# An antibody Fv against ferredoxin

The target is a ferredoxin from Hyphomicrobiales.

Target sequence: MADGAFTVIDRAGASHLLPGIDGMSLMEILRAAEMPIKATCGGAAACGTCHVFVEPDYAARLPEPNEEEQDQLDHILCVEANSRLACQILWDKKKIDGLSVTLAPEE

Starting Fv, numbered sequentially along each chain: VH: QVQLLESGAELARPGASVKLSCKASGYTFTYHRMQWVRQRPGQGLEWIGAINPRNGITRYSQKFKGKATLTADTSSSTASMQLSSLASEDSAVYYCARSKGAFGYWGQGTSVTVSS VL: DIQMTQSPSSLSASLGGKVTITCKANQDVKGFVAWYQHKPGKGPRLLIYYASRLHSGISSRFSGSGSGRDYSFSISNLEPEDAATYYCLQSGSSLRTFGGGTKLEIK

This is the structural model for those sequences.
């Protein structure tokens, strides 16, 4: 795939290989692939439905959450050290090609 | 297991300052905001403010701007609140609480008594 | 700051009964309302979060509902240990606001 690829593990535990698209957020890519997340990113706390767990090796390559992302994460009970909002992760082949994420439980 | 251990009771004179501490354990201190809440005798709970321990950024209720100053020390996993220019109305029990979905874990409370 | 108007300020009820407490915000808080029990000499205890979700280890006798600006909290099959003061808390913005509290007495 020209811009790389990443793996998403859905809530049933199944793996899906999806194309990376430079300049798009993971939330937009997951939505385009019809993964079961809500399209509410870009707003307030409702973006908690784009919550994913990032594989730890890749979590360290991402910028730390900003205050807006942290506000949204604060509302999530199942949040963990490797939790991110998919709407806040922009695809960058050079940094995160081969990324693995797991869809978090709906809250 | 998550634990928030607050510092001991404080007795202060009007005009003084006190610094209350809240030591966190059982979770990664820098990943969750710490909240501060007070309860004056016979009154309800009041939200004071919050600190993001990762970057030190704070937020305050308008009522407590200028009264409370929140800090965090990541090396000791300790959040602190300084109360300045104490007056009798600052006599209260002060709680710290961790944000994760809601305020699910609370300290035991620190009593502050301001008397002349 | 968002205002939360909690009603009633106090109430008295019999063992085995049911009570309902309400909170009204002066603007949309997007379902981010939690309910706390507070007894003298102890820290508050989280009962309900995100309007209707029961916190881990909390009896199903406690329930919550609501959306937008209007939220309700109920306790069914009242027990003596339910005597306490109850608070709503909104977190629908970057700031937080407690309701004024409801003191529940069991007669």
């Amino acid at each position: 795939m020209a811009d790389g690829a990443f793996t998403v593990i859905d809530r049933a535990g199944a793996s899906h290989l999806l194309p990376g698209i430079d300049g798009m957020s993971l939330m937009e890519i997951l939505r385009a692939a019809e993964m079961p997340i809500k399209a509410t990113c870009g707003g307030a706390a409702a973006c908690g439905t784009c919550h994913v767990f990032v594989e730890p090796d890749y979590a360290a390559r991402l910028p730390e959450p900003n205050e807006e992302e942290q506000d949204q994460l604060d509302h999530i009970l199942c949040v963990e050290a490797n939790s991110r909002l998919a709407c806040q992760i922009l695809w960058d082949k050079k940094k995160i090609d081969g990324l693995s994420v797991t869809l978090a439980p709906e809250e | 297991q998550v634990q928030l251990l607050e510092s001991g009771a404080e007795l202060a004179r009007p005009g003084a300052s006190v610094k209350l501490s809240c030591k966190a354990s059982g979770y990664t201190f820098t990943y969750h905001r710490m909240q501060w809440v007070r309860q004056r005798p016979g009154q309800g709970l009041e939200w004071i403010g919050a600190i993001n321990p990762r970057n030190g950024i704070t937020r305050y209720s308008q009522k407590f701007k200028g009264k409370a100053t929140l800090t965090a020390d990541t090396s000791s996993s300790t959040a602190s609140m300084q109360l300045s220019s104490l007056a009798s109305e600052d006599s209260a029990v002060y709680y710290c609480a961790r944000s994760k979905g809601a305020f699910g874990y609370w300290g035991q409370g620190t009593s502050v008594t301001v008397s002349s | 700051d968002i205002q939360m108007t909690q009603s009633p300020s106090s109430l008295s009820a019999s063992l085995g009964g049911k009570v309902t407490i309400t909170c009204k915000a002066n603007q949309d808080v997007k379902g981010f309302v939690a309910w706390y029990q507070h007894k003298p000499g102890k820290g508050p205890r989280l009962l309900i979060y995100y309007a209707s979700r029961l916190h881990s280890g909390i009896s199903s006798r406690f329930s919550g509902s609501g959306s937008g600006r209007d939220y309700s909290f109920s306790i069914s099959n009242l027990e003596p240990e339910d005597a306490a003061t109850y608070y709503c808390l909104q977190s629908g913005s970057s700031l937080r606001t407690f309701g004024g509290g409801t003191k529940l007495e069991i007669k």

All structures here are modeled, and every effect on binding is a prediction drawn from them, not a measurement.

## The acidic helix and the neighboring H75

The first candidate is heavy N52D with light F32Y. In the starting design, our initial reference, heavy N52 hydrogen-bonds to target E67 and light F32 rests against target H75. In the model, the pair appears to leave the binder far worse at binding. No reliable pose emerges. An aspartate beside E67 would bring like charges together, though the tyrosine may also contribute.

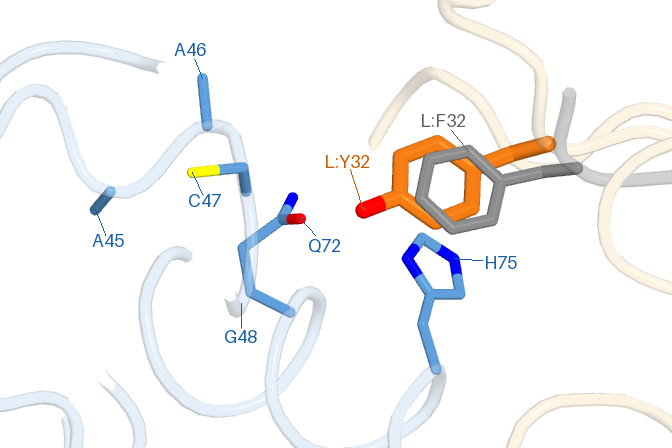
Light F32Y near target Q72 and H75, with the old side chain gray, the new one orange and target residues blue. Only one of the repeated predictions is pictured each time, with dashes for its possible hydrogen bonds; the text counts only contacts that most of the models share.

Heavy R33S/G101L alters an arginine that forms salt bridges with target E67, D71 and D74 and touches Q70, and a glycine whose backbone hydrogen-bonds to that of D74. The predicted result is a large loss of affinity. The complex cannot be placed with confidence. Serine cannot replace those salt bridges, and leucine may crowd the close approach of the backbones.

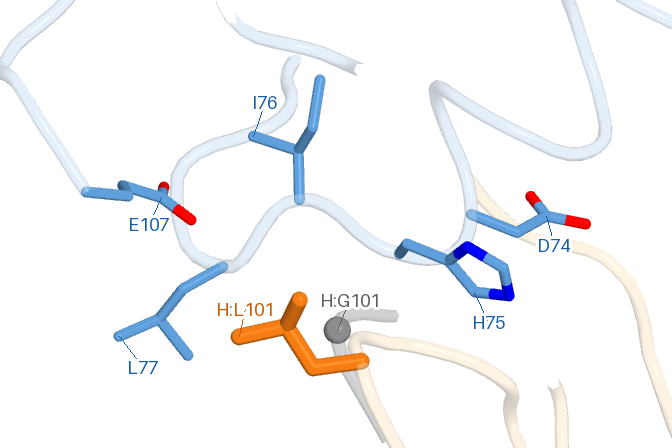
Heavy G101L with target D74, H75, I76 and L77.

Heavy K100V/G101H changes the same glycine along with a lysine lying against target V79. Severe impairment of binding is expected to follow. Again the pose is uncertain. Both candidates that give heavy 101 a side chain fare badly, suggesting little room there, although neither tests it alone.

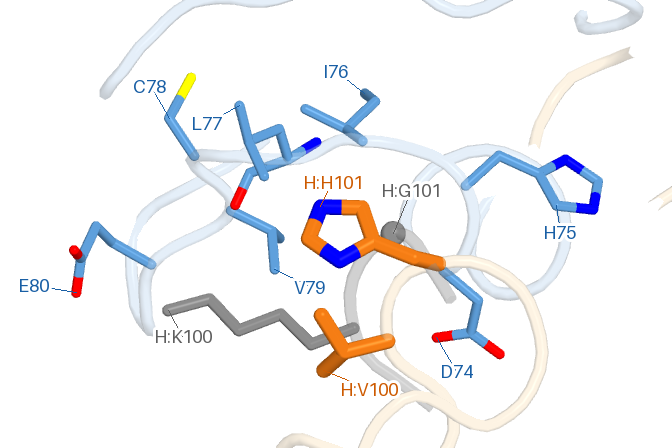
Heavy K100V/G101H beside the target stretch from D74 to E80.

Heavy R59G with light S91R replaces the salt-bridge partner of target D71 and a serine that makes a backbone hydrogen bond with target H75. The prediction classes this pair as strongly affinity-reducing. With no dependable pose, one can only infer that a useful charge is lost, or that arginine is too large beside H75.

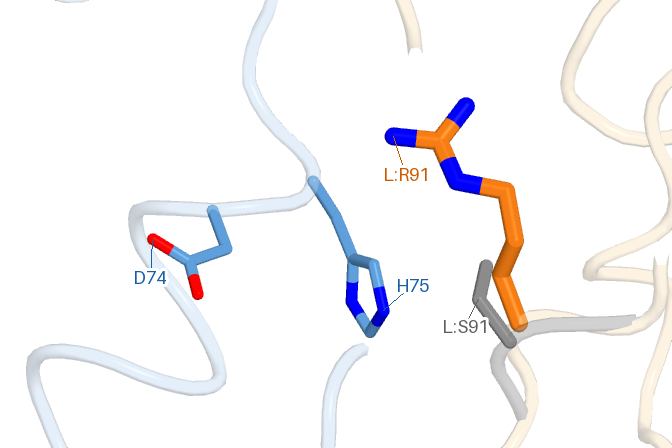
Light S91R laid onto the earlier design's pose, with target D74 and H75.

## Heavy CDR2 and CDR3

Heavy N52L/K100A removes the asparagine bonded to target E67 and the lysine touching target V79. Once these mutations are made, the binder is predicted to grip more tightly, and this candidate becomes the reference.

Heavy L52 packs against target Q70, which heavy R33 no longer touches, while heavy A100 only grazes target D74, I76 and L77. Heavy H32 now meets target V79, light H55 meets target L77, and light Y49 hydrogen-bonds to target E107. Trimming the lysine may let both chains settle closer, but the leucine could share the credit.

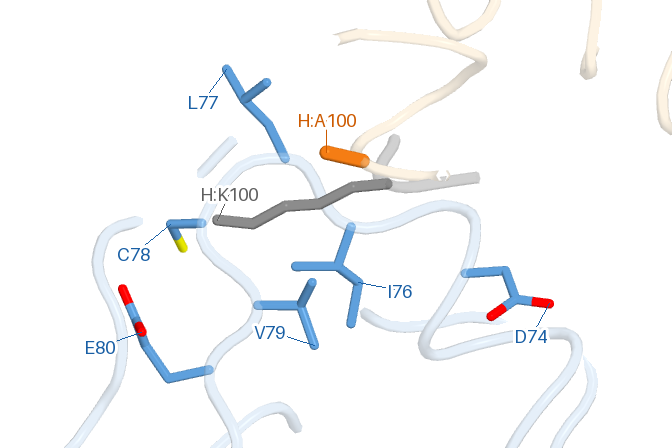
Heavy K100A with target D74, I76, L77 and V79.

Next comes heavy R54K with light F32K. Heavy R54 packs and forms a salt bridge with target E64, and hydrogen-bonds to Q70 and the P65 backbone; light F32 lies against target H75. Against the reference, the candidate is predicted to be a poorer binder.

Heavy K54 holds E64 but loses both hydrogen bonds. Light K32 keeps H75 and bonds to target Q72. Light Y50 and S91 now pack against H75, but S91 gives up its backbone hydrogen bond. The new contacts apparently do not repay the lost ones.

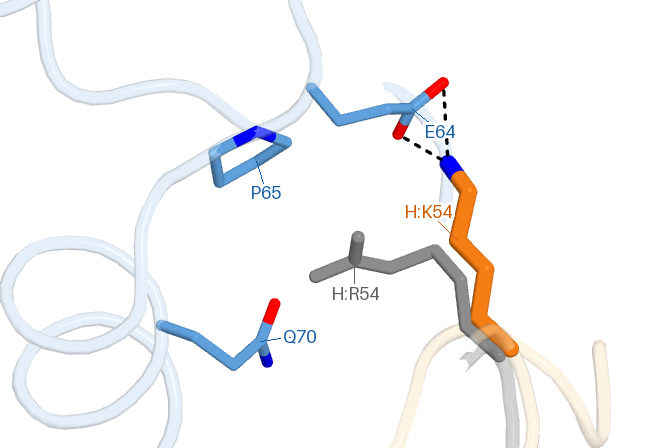
Heavy R54K with target E64, P65 and Q70.

Heavy S99Y/A100F puts aromatic rings in place of a serine touching target D74 and the alanine skimming D74, I76 and L77. In the model, this appears to make binding much worse. No convincing complex forms, plausibly because two rings overfill the space between heavy CDR3 and the target.

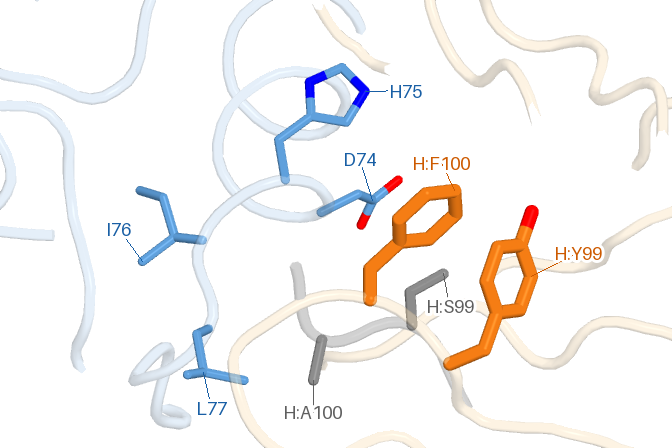
Heavy S99Y/A100F laid onto the earlier design's pose, with target D74 through L77.

Heavy R33K/A100R changes that alanine and the arginine bridging target E67, D71 and D74. The outcome is a steep drop in predicted affinity. The pose is unresolved despite the added positive charge. Lysine probably cannot span several carboxylates as arginine's broad guanidinium group does, and heavy 100 regains a long side chain.

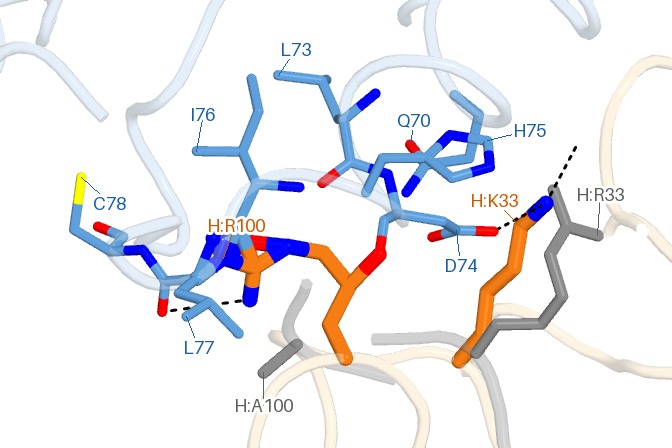
Heavy R33K/A100R with target Q70, D74, I76 and L77.

Heavy R54S/N55L replaces the arginine holding target E64, P65 and Q70, and an asparagine now only brushing target E67. What follows in the prediction is greatly impaired binding. There is no trustworthy pose to inspect, but serine lacks the charge and reach to take over the arginine's contacts.

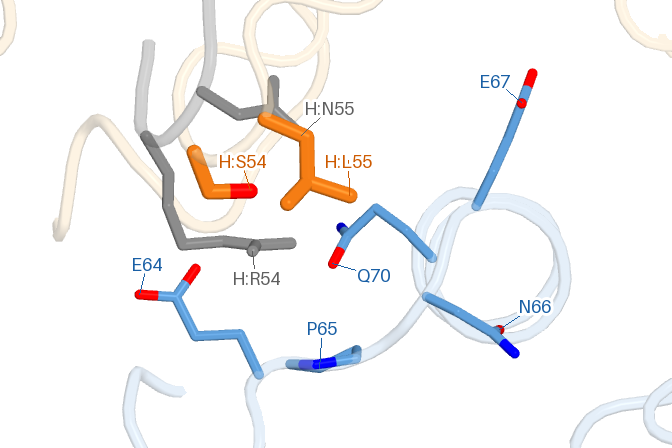
Heavy R54S/N55L with target E64, P65, E67 and Q70.

Heavy S99H with light F32S changes the residues resting on target D74 and H75, respectively. The pair is computed to be sharply affinity-reducing. The model finds no secure placement. Losing the ring against H75 could be responsible, as could the extra bulk beside D74.

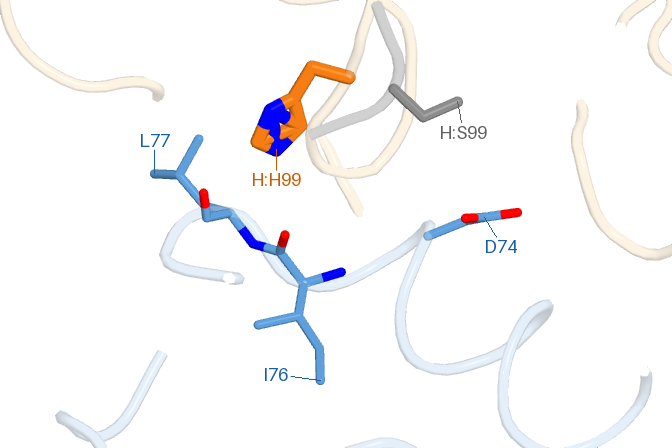
Heavy S99H laid onto the earlier design's pose, with target D74, I76 and L77.

## The rim and the center of the site

Heavy T28S/I57N alters a threonine touching target A81 and an isoleucine lying against target E67. With these mutations, the binder is expected to hold the target more tightly, and they enter the reference.

Heavy S28 retains only a glancing contact with A81, while heavy N57 hydrogen-bonds to E67. An amide suits a carboxylate better than a hydrocarbon does, and it gives E67 the kind of partner that heavy N52 once provided. This is the likelier explanation, although the mutations are not tested separately.

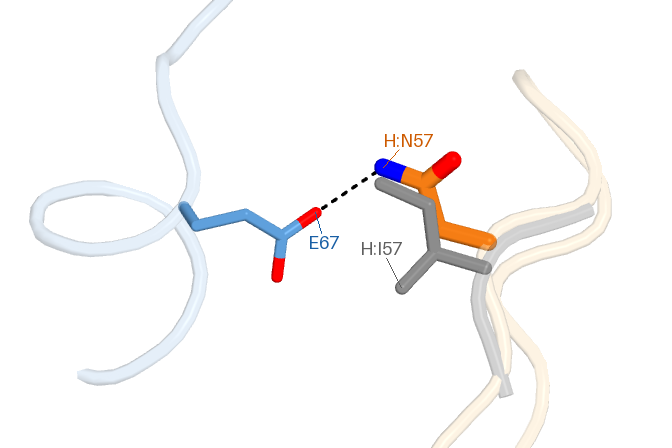
Heavy I57N with target E67.

Heavy S99R with light S91G replaces the serine against target D74 and the serine with a backbone hydrogen bond to target H75. Compared with the reference, this is predicted to be a far poorer binder. Its pose cannot be established. Arginine may not fit despite the nearby acid, and glycine may loosen light CDR3.

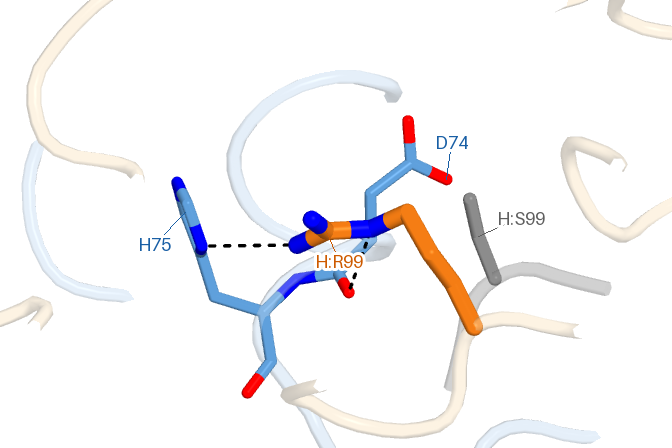
Heavy S99R with target D74 and H75.

Heavy Y31N with light Y49M exchanges two tyrosines, which pack against target A81 and L77, respectively. The modeled binder appears worse at binding.

Both replacements keep those contacts. Light F32 reaches target G43 and A44, and light K30 makes a backbone hydrogen bond with A44. Meanwhile, heavy R54 loses its bond to target P65, heavy S99 leaves target D74, and heavy H32 leaves target E80. The binder seems to shift at the heavy chain's expense, perhaps because the rings help hold its orientation.

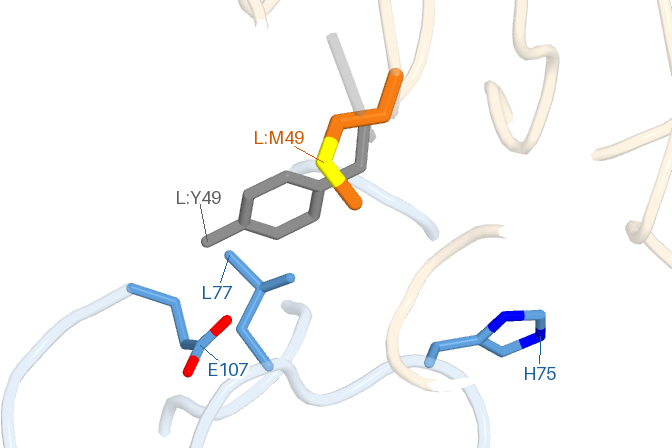
Light Y49M with target H75, L77 and E107.

Heavy R54K/A102V changes the arginine contacting target E64, P65 and Q70, and an alanine at the fringe of target D74. The candidate shows a loss of predicted affinity.

Heavy V102 gains a backbone hydrogen bond with D74 and packs against target H75, but heavy K54 keeps only the E64 salt bridge. Both candidates with this lysine lose the P65 and Q70 bonds and fall behind, suggesting that charge alone is insufficient here.

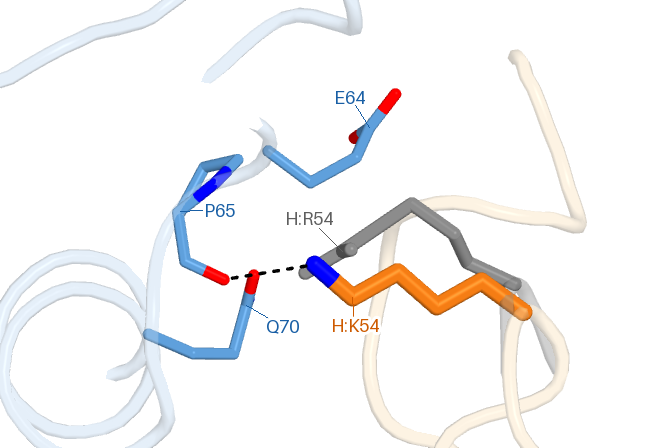
Heavy R54K with target E64, P65 and Q70.

Heavy R54G with light L95T pairs removal of that same arginine with a change to a leucine that has no persistent target contact. A major impairment of binding is predicted. Neither new residue engages the target steadily, and heavy S99 loses target D74. The missing arginine contacts are the most probable cause, though an indirect effect of the threonine remains possible.

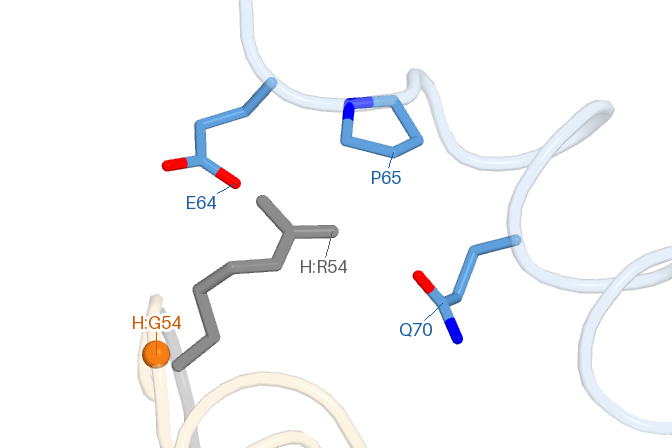
Heavy R54G with target E64, P65 and Q70.

## The target segment from D74 to V79

Light H55M/S91N replaces the histidine against target L77 and the serine making a backbone hydrogen bond with target H75. The model classes this pair as affinity-enhancing, and it is carried forward as the reference.

Both contacts persist, and light R96 gains a salt bridge with target D74, while heavy H32 loses touch with target E80. Flexible, nonpolar methionine is a reasonable partner for leucine, and the asparagine may help position light CDR3 for the new bridge. Their separate contributions are unknown.

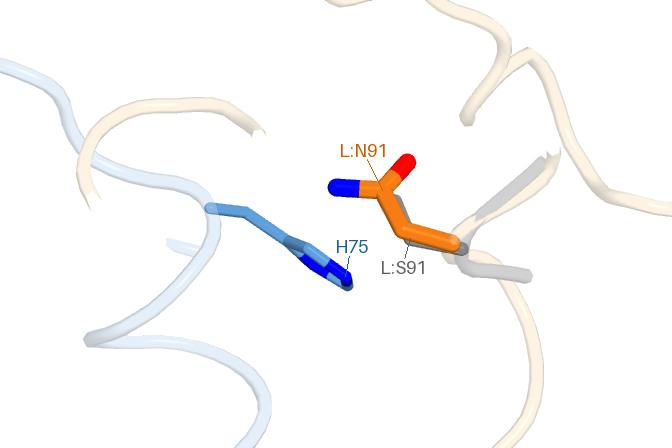
Light S91N with target H75.

Heavy R33Y with light Y49N changes the arginine bridging target E67, D71 and D74, and the tyrosine that covers target L77 and now bonds to E107. Once so changed, the binder is expected to grip far more loosely. No well-defined pose results. Tyrosine cannot offset the clustered negative charge, and asparagine offers L77 little nonpolar surface.

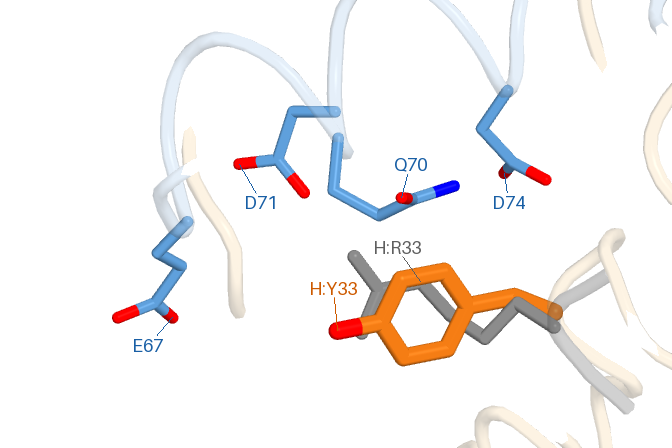
Heavy R33Y with target E67, Q70, D71 and D74.

Heavy H32R/S99H alters the residues packed against target V79 and D74, respectively. Against the reference, the prediction is a poorer binder.

Both contacts survive, and heavy R32 adds a hydrogen bond to the target I76 backbone. However, light Y49 loses its bond to target E107 and light N91 its bond to target H75, so the larger residues may displace the light chain. Histidine can evidently be accommodated at heavy 99, so its bulk alone is unlikely to explain the earlier result with light F32S.

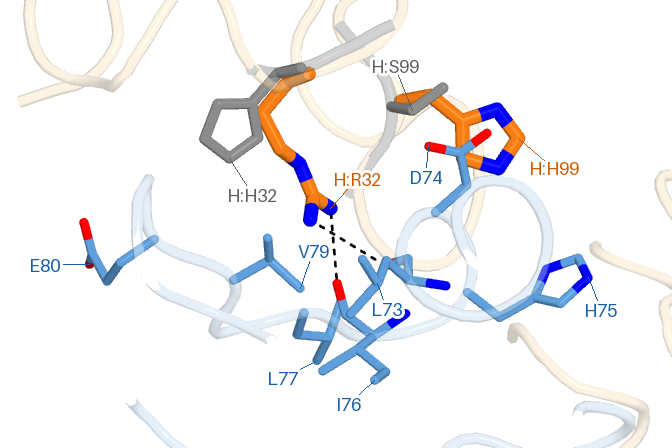
Heavy H32R/S99H with target D74, I76 and V79.

## The interface as a whole

The best design carries heavy T28S/N52L/I57N/K100A and light H55M/S91N. It is predicted to bind far better than the starting Fv, with a confidently modeled interface.

Final sequence: VH: QVQLLESGAELARPGASVKLSCKASGYSFTYHRMQWVRQRPGQGLEWIGAILPRNGNTRYSQKFKGKATLTADTSSSTASMQLSSLASEDSAVYYCARSAGAFGYWGQGTSVTVSS VL: DIQMTQSPSSLSASLGGKVTITCKANQDVKGFVAWYQHKPGKGPRLLIYYASRLMSGISSRFSGSGSGRDYSFSISNLEPEDAATYYCLQNGSSLRTFGGGTKLEIK

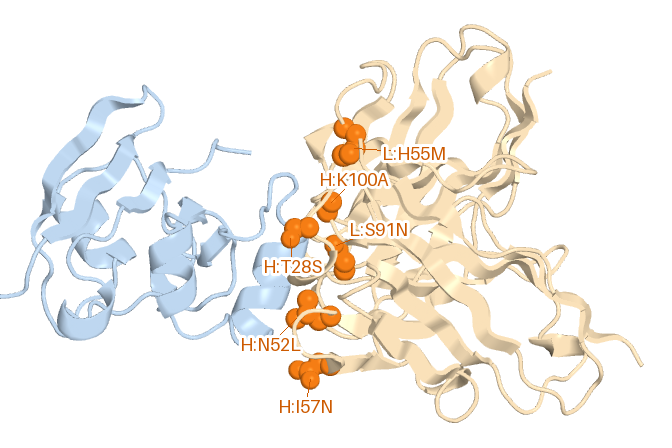
The final complex, with the target pale blue, the binder pale orange and side chains that differ from the start as orange spheres.

The predictions favor arginines facing this target's acidic residues: heavy R33 at E67, D71 and D74, heavy R54 at E64, P65 and Q70, heavy R59 at E67 and D71, and light R96 at D74. Among them, the best design places an amide at heavy 57 for target E67 and a leucine at heavy 52 for target Q70.

Along target D74 to L77, the models prefer a compact heavy CDR3, with S99, A100 and G101, whose backbone bonds to D74 and I76. Rings and nonpolar side chains cover the surrounding surface: light F32 on target H75, light Y49 and M55 on target L77, and heavy H32 and Y31 on target V79 and A81. Light N91 keeps a backbone hydrogen bond with target H75, while light Y49 and R53 hold target E107.

Since every mutation is tested with a partner, these preferences remain inferences. The predictions argue against replacing heavy R33 or R54, even with lysine, placing an acid near target E67, enlarging heavy 99 to 101, or accepting new contacts at the cost of established hydrogen bonds.